Side-chain replacements in a minibinder against ubiquitin-conjugating enzyme E2 C

The target is mouse ubiquitin-conjugating enzyme E2 C.

Target sequence: ASQNRDPAAASVAAVRKGAEPCGGAARGPVGKRLQQELMILMTSGDKGISAFPESDNLFKWVGTIHGAAGTVYEDLRYKLSLEFPSGYPYNAPTVKFLTPCYHPNVDTQGNICLDILKDKWSALYDVRTILLSIQSLLGEPNIDSPLNTHAAELWKNPTAFKKYLQETYSKQVSSQDP

Starting binder sequence: QSRANMTKRELDLEEKRANLAHVYSFQRMLKRELAEAEAEGGGDGEKEARETRKRIREFLLVMARYKREIRALEAQ

This is the structural model for those sequences.
Amino acid sequence: ASQNRDPAAASVAAVRKGAEPCGGAARGPVGKRLQQELMILMTSGDKGISAFPESDNLFKWVGTIHGAAGTVYEDLRYKLSLEFPSGYPYNAPTVKFLTPCYHPNVDTQGNICLDILKDKWSALYDVRTILLSIQSLLGEPNIDSPLNTHAAELWKNPTAFKKYLQETYSKQVSSQDP
Amino acid sequence: QSRANMTKRELDLEEKRANLAHVYSFQRMLKRELAEAEAEGGGDGEKEARETRKRIREFLLVMARYKREIRALEAQ
Repeated sequence: ASQNRDPAAASVAAVRKGAEPCGGAARGPVGKRLQQELMILMTSGDKGISAFPESDNLFKWVGTIHGAAGTVYEDLRYKLSLEFPSGYPYNAPTVKFLTPCYHPNVDTQGNICLDILKDKWSALYDVRTILLSIQSLLGEPNIDSPLNTHAAELWKNPTAFKKYLQETYSKQVSSQDP
Repeated sequence: QSRANMTKRELDLEEKRANLAHVYSFQRMLKRELAEAEAEGGGDGEKEARETRKRIREFLLVMARYKREIRALEAQ
């Protein structure tokens, strides 16, 4: 009755839940889903987005987004962190800018105000969708509910916005990228 | 070389080379998973090994594409 499983099996399960190396966790269902998402991302050919696990940890990735041509972010490159919770894909990942990003919907901590990362998250979304959505947000901010009111006001003057953006990007990226 | 002085081509090369290194690292992880599945044996182990071998072959195609893109940039 009480002993269909040994304590060692319970201990192994508990060890696998932490921030352990990728071995056992990578072979679990969340890990296999993330491997599939990596394959989809790398074979899709989407311009200006990429992401990879930071090390052997499939639950923490670094993404890269290039600003789209025709936007004030053109030719700028941004790194992001993506951290996947144990409840993924039913819980949204935590996504933040690592490269400082001057934008109406991004704060000084790199937090991003985007509904699909919060209350409109869906288990049907994946890393490719997240990166494409953030890339689109760069050129199409929501200025009605900003995290950065200075950027939202300056957005109304594209020439001034681009000048300020390029000045701050150049200074901040130079100091962070030795 | 300072990044402030790098051309777009040089930045693209640096990025693609770093990305290729990440693909190699992921391939090594898959090879470790394959070895674990083969060591387990049995029906479950062999099924997982077949799936992992398929993934390894698929990533070889990605690696080949990255290498071609890097060589094209180097030739400019």

All structures and binding outcomes described here come from computation, not from measurement.

1. The first round makes the replacement E33V in the binder's first helix, and the design ranks better than the start. The glutamate rests against target R27 and hydrogen-bonds to target Q35. Valine keeps only the packing, and binder E36 also loses its salt bridge to R27. A compact nonpolar group may suit the hydrocarbon stretch of the arginine well enough to outweigh these polar losses. This design becomes the running best.

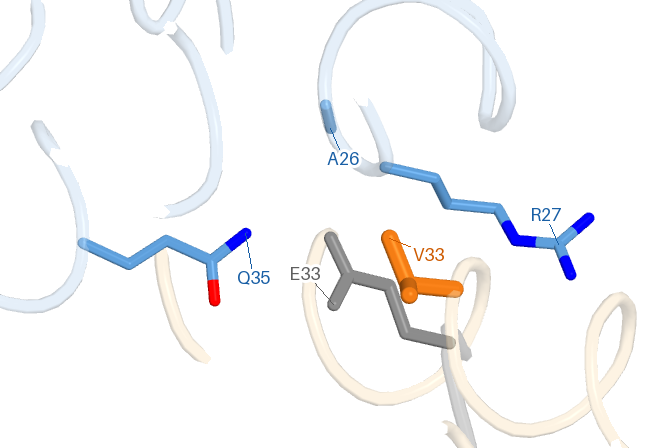
Binder replacement E33V, with the old side chain in gray, the new one in orange, and target A26, R27 and Q35 in blue. Here and below, any dashes link polar atoms that lie close in one sampled model; the text goes by what most predictions agree on, which may be fewer bonds.

2. With R32V, predicted affinity is essentially unchanged. In the running best, this first-helix arginine only grazes target C22 and D56, and valine is similarly marginal beside target G23. Binder R3 also loses contact with target D177. Neither side chain at position 32 appears to contribute much, and R32 stays.

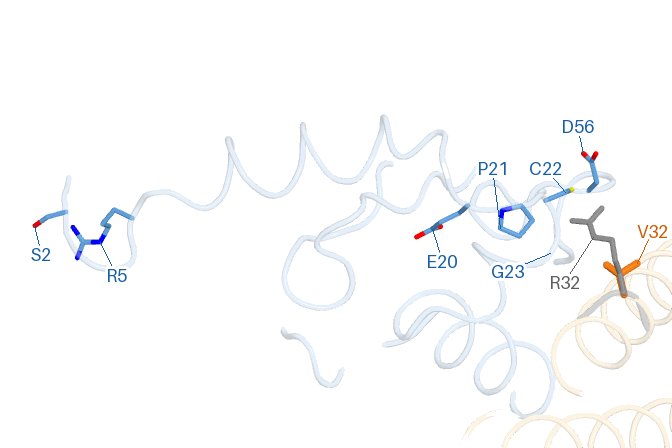
R32V near target residues including C22, G23 and D56.

3. The pair E40Q and E48D ranks about level with the running best. At binder position 40, a salt bridge to target R27 becomes a hydrogen bond. On the second helix, D48 stops packing against target K32 but pairs with the charges of both R27 and K32. Binder R55 loses its hydrogen bond to target Q35. Both basic target residues still have polar partners, which may explain the tolerance. Neither replacement is kept.

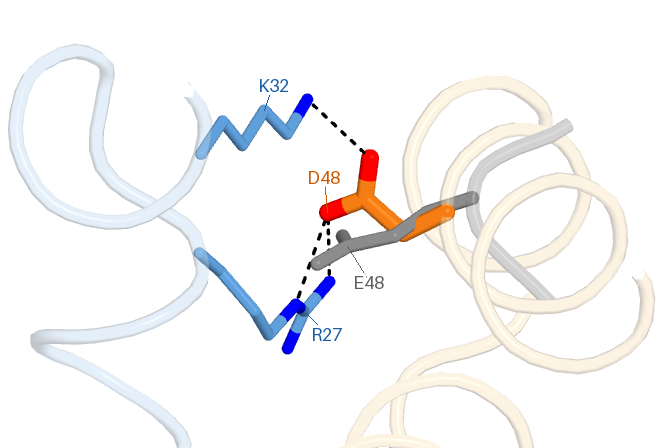
E48D beside target R27 and K32.

4. Together, R28I and L30Y are predicted to diminish binding greatly. Binder position 28 has no lasting contact with the target in either form. L30 sits against target Q35, whereas tyrosine hardly meets it, and binder F26 loses its packing there too. The larger ring may fit poorly against this target helix, although an indirect effect of R28I cannot be excluded. Both are dropped.

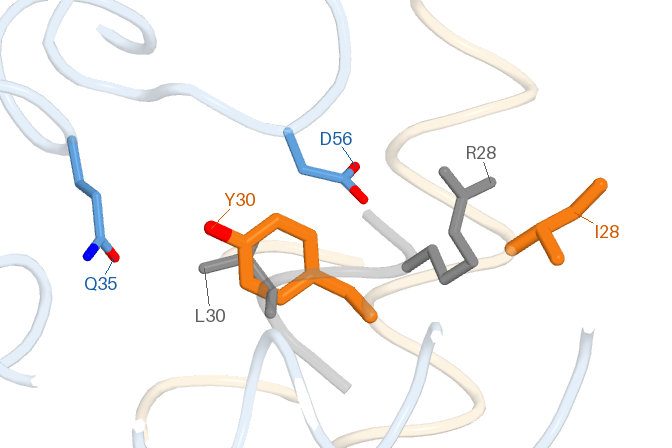
L30Y and R28I with target Q35 and D56.

5. Predicted affinity decreases when E48F and Y66S are made in the second helix. Phenylalanine still lies against target R27, but gives up the salt bridge and the packing on target K32. Serine fails to reach target M42 and F52, which the tyrosine covers. Either loss could be responsible, and a new contact between binder M29 and target D56 does not appear to compensate. The running best stands.

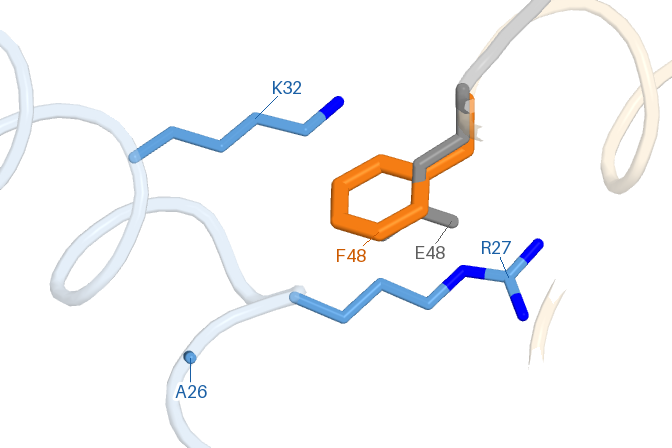
E48F beside target A26, R27 and K32.

6. The replacement R32Y leaves the ranking much as it is. Tyrosine settles against target G23, in a loop, in place of the arginine's glancing contacts. Binder M29 gains contact with target Q35, while binder R3 loses a backbone hydrogen bond to target D177. Since arginine, valine and tyrosine fare alike, position 32 seems permissive. R32 is retained.

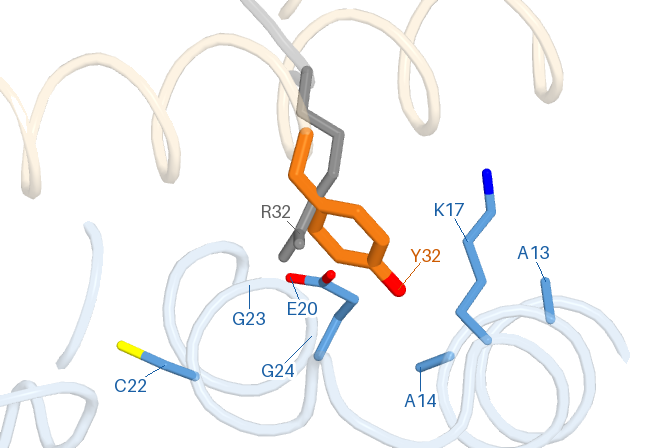
R32Y among target residues including C22, G23 and G24.

7. This round combines F26H and R55M, which are predicted to boost binding. Histidine preserves the contact with target L38 but not that with Q35. Methionine gives up the arginine's hydrogen bond to target Q35 and lies along both Q35 and Q36, suggesting that an uncharged chain suffices beside these glutamines. Elsewhere, binder E15 packs against target H66, binder S25 hydrogen-bonds to target D56, and binder M29 leaves target A26. The gain cannot be assigned to either replacement alone, and both enter the running best.

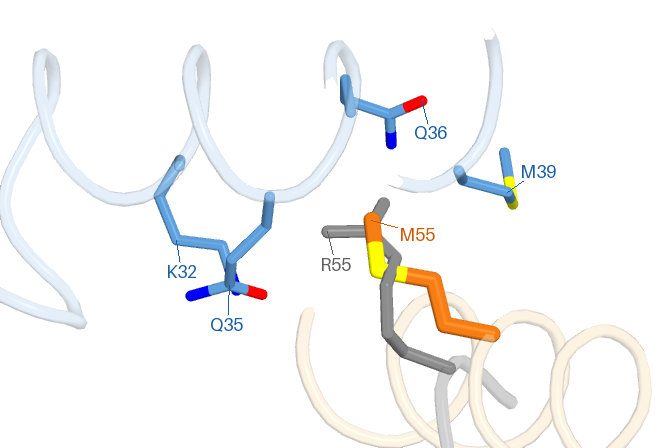
R55M alongside target K32, Q35, Q36 and M39.

8. F59N makes little difference to predicted affinity. The binder's phenylalanine covers target L38, M39 and M42, while asparagine only brushes the methionines. Binder M29 meanwhile trades target L58 for Q35. Losing so much nonpolar contact would ordinarily be costly, and the contacts do not explain why it is tolerated. The running best keeps F59.

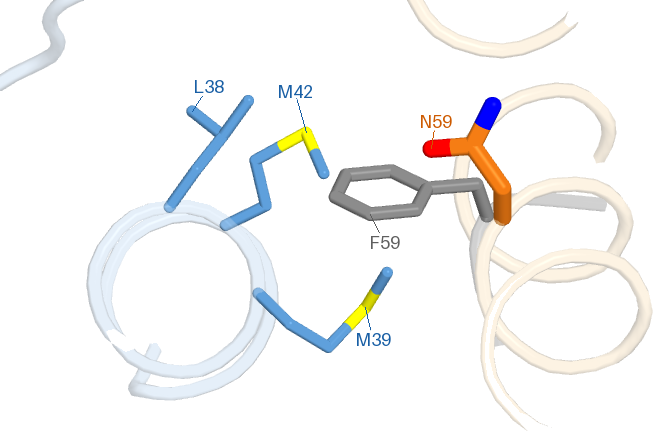
F59N facing target L38, M39 and M42.

9. A design carrying E15D and A37G ranks far worse. Aspartate holds the salt bridge to target R77 but, being shorter, loses the glutamate's hydrogen bond and packing with target H66. Glycine removes a faint contact with target R27 and may loosen the first helix. Binder E36 and E48 also stop packing against R27, and binder S25 loses its bond to target D56. Lost reach and added flexibility are both plausible causes, and neither replacement is kept.

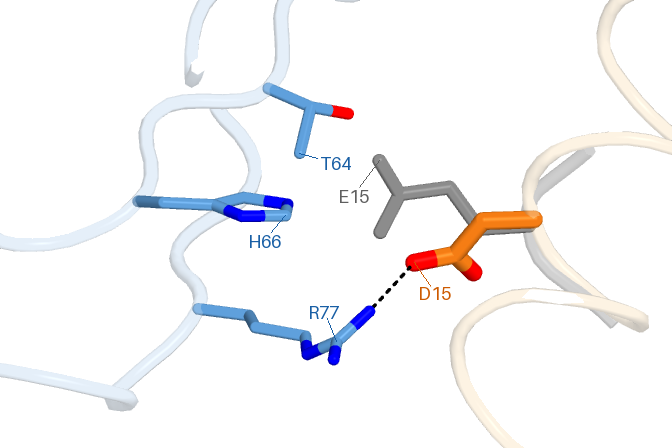
E15D with target T64, H66 and R77.

10. With V23K and S25A, predicted affinity decreases sharply. Lysine keeps the valine's contact with target F52 and extends to M42, but brings a charge to a nonpolar patch, which is probably unfavorable. Alanine lacks the hydroxyl that bonds to target D56. On the second helix, binder M55 and F59 lose contact with target Q36 and L38, respectively. The effects of the two replacements cannot be separated, and both are discarded.

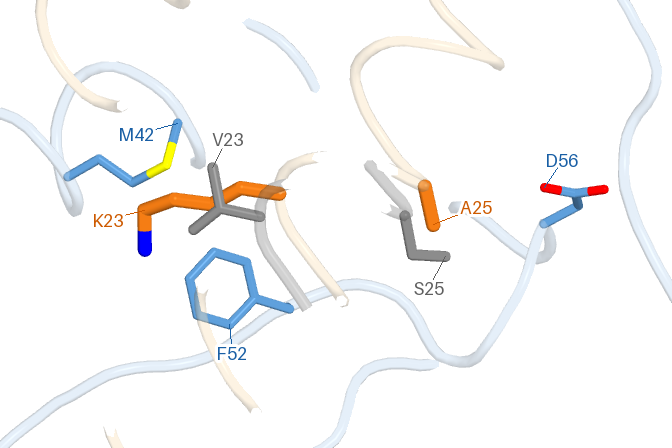
V23K and S25A with target M42, F52 and D56.

11. L11M ranks on a par with the running best. Leucine and methionine each only skim target R77, so exchanging these similarly sized nonpolar residues leaves the interface practically untouched. The binder retains L11.

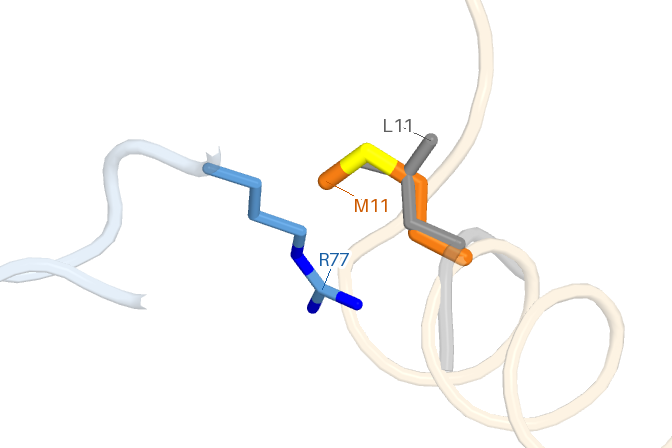
L11M next to target R77.

12. The replacements R3E, E15Q and E48Y are together predicted to diminish binding severely. Q15 hydrogen-bonds to target S50 instead of engaging H66 and R77. Y48 rests on target R27 but forfeits the salt bridges to R27 and K32. The binder shifts on the target, so that its E3 and E14 now pair with R77 in place of D12 and E15. The new contacts apparently cannot make up for the original charge pairs, though no single replacement can be blamed. None is carried forward.

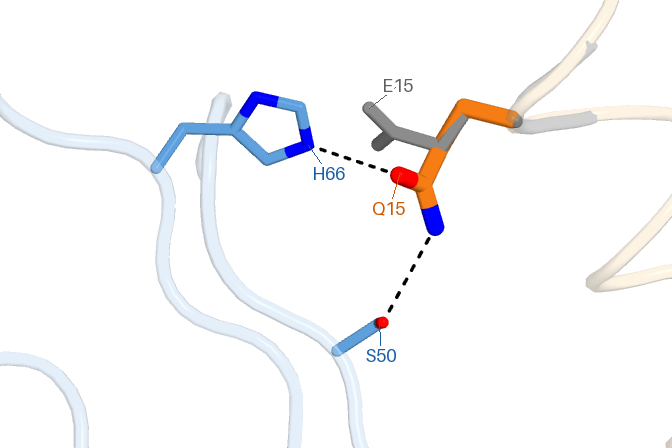
E15Q with target S50 and H66, the old binder superimposed on the new pose.

13. Predicted affinity holds roughly steady with E48Q. Glutamine still lies against target R27 and K32, and offers R27 a hydrogen bond in place of the salt bridges. Binder S25 loses its bond to target D56, and binder V33 its contact with R27. A negative charge thus seems dispensable at position 48 when polar contact and packing remain. E48 stays in the running best.

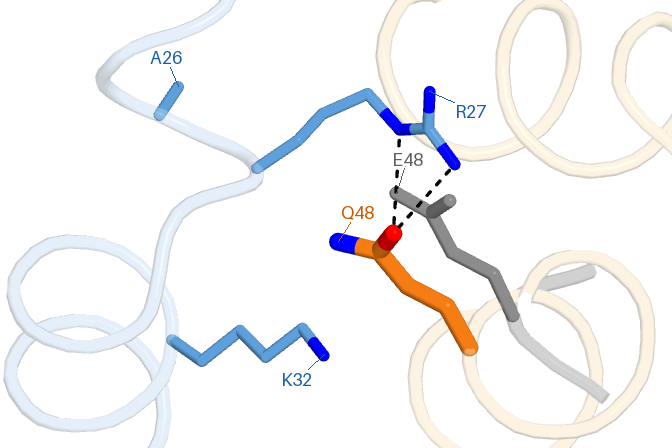
E48Q beside target A26, R27 and K32.

14. F59V ranks neither appreciably better nor worse. Valine withdraws from target L38 and makes only light contact with M39 and M42, while binder M29 picks up target Q35. As in round 8, the aromatic ring appears less important than its contacts suggest. The running best is unchanged.

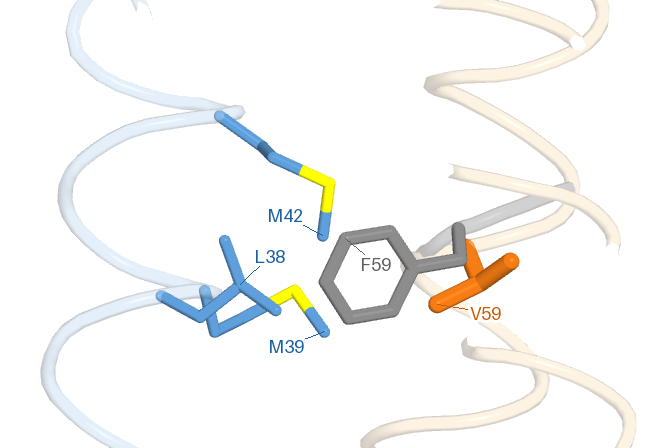
F59V facing target L38, M39 and M42.

15. When H26V, M55L and F59N are combined, predicted affinity increases. Valine maintains the contact with target L38, leucine moves from target Q35 and Q36 to M39, and asparagine also settles against M39. Binder T52 gains a hydrogen bond to target K32, while binder S25 loses its bond to target D56. More compact side chains may let the binder seat better on this target helix. F59N alone is neutral in round 8, so the gain presumably needs one or both of its companions. All three join the running best.

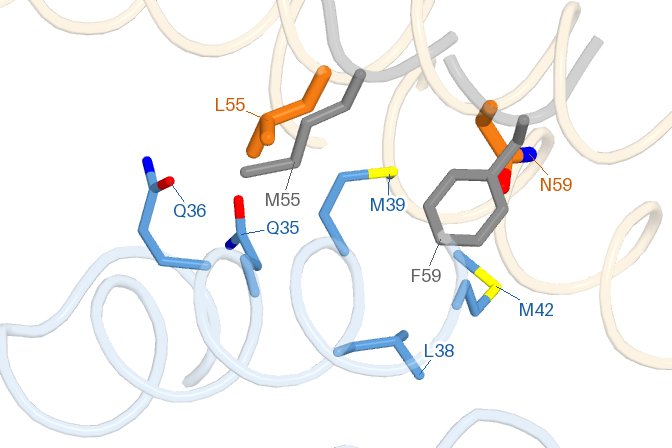
M55L and F59N alongside target Q35, Q36, L38, M39 and M42.

16. The next round pairs E40W with N59Y and ranks far worse. Tryptophan gives up the salt bridge to target R27 and scarcely contacts it. Tyrosine spreads over target L38, M39 and M42, yet the bond from binder T52 to target K32 disappears. The cost may come from the lost charge pair, from renewed bulk at position 59, or from both. The binder keeps E40 and N59.

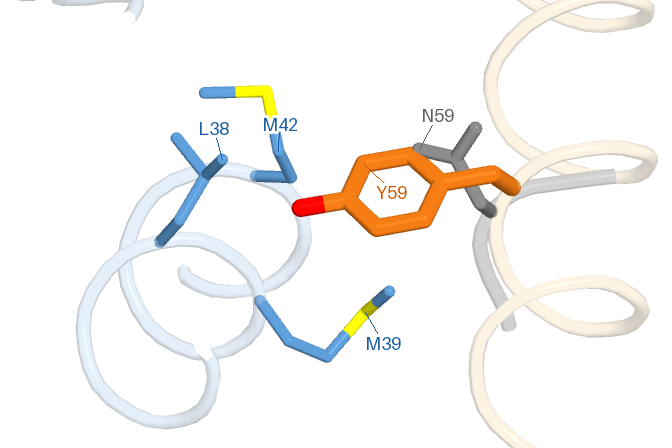
N59Y facing target L38, M39 and M42.

17. S25N has no notable effect on predicted binding. In the running best, the serine lies just within reach of target loop residues S55 and D56, and asparagine makes no persistent contact. Binder R32 also loses its salt bridge to D56, which suggests that this loop contributes little here. S25 remains.

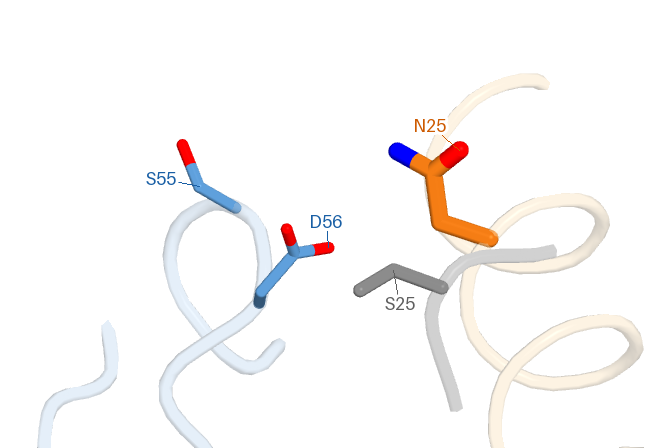
S25N near target S55 and D56.

18. Predicted affinity decreases steeply with E40W and V62L. Tryptophan again loses the salt bridge to target R27, while leucine, like valine, rests on target M42. Binder L30, T52 and N59 lose their respective contacts with target Q35, K32 and M39, although binder S25 gains a bond to the backbone of target S55. E40W is shared with round 16 and is therefore the likelier cause, but it is never tested alone. Both replacements are dropped.

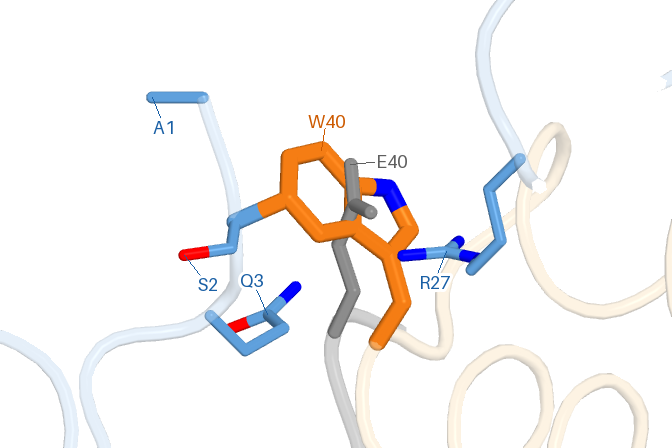
E40W with target A1, S2, Q3 and R27.

The best design overall is that of round 15, which differs from the start by F26V, E33V, R55L and F59N. It ranks far better than the start, and its interface is predicted with confidence.

Final binder sequence: QSRANMTKRELDLEEKRANLAHVYSVQRMLKRVLAEAEAEGGGDGEKEARETRKLIRENLLVMARYKREIRALEAQ

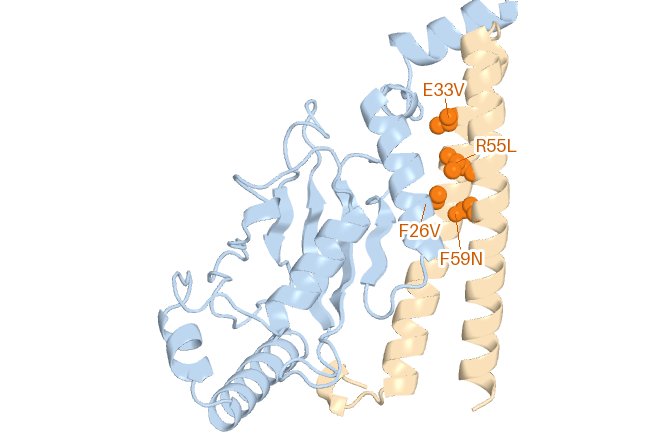
The whole final complex, with the target in pale blue, the binder in pale orange, and side chains that differ from the start as orange spheres.

Against this target, the predictions favor a compact, largely nonpolar center flanked by polar contacts. Binder V26, L30, L55 and V62 meet the target helix bearing Q35, L38, M39 and M42, with binder E58 and N59 also against M39 and binder R65 bonded to the backbone of M42. Modest aliphatic side chains suit this surface, and position 59 needs no ring. Binder N19, H22 and V23 cover target F52 on a neighboring strand.

On one flank, the predictions favor acidic binder residues at 12 and 15 facing target R77, with glutamate at 15 long enough to reach target H66 as well. On the other, they favor valine at binder position 33 against target R27, acidic or amide side chains at 40 and 48 for the basic patch of target R27 and K32, and a hydrogen bond from binder T52 to K32. Binder positions 11 and 32 tolerate the replacements tried.

The choices to avoid are less certain, because each appears only in combination. They include aromatic residues at binder positions 30, 40 and 48, a shorter or uncharged residue at 15, lysine at 23, glycine at 37 and serine at 66.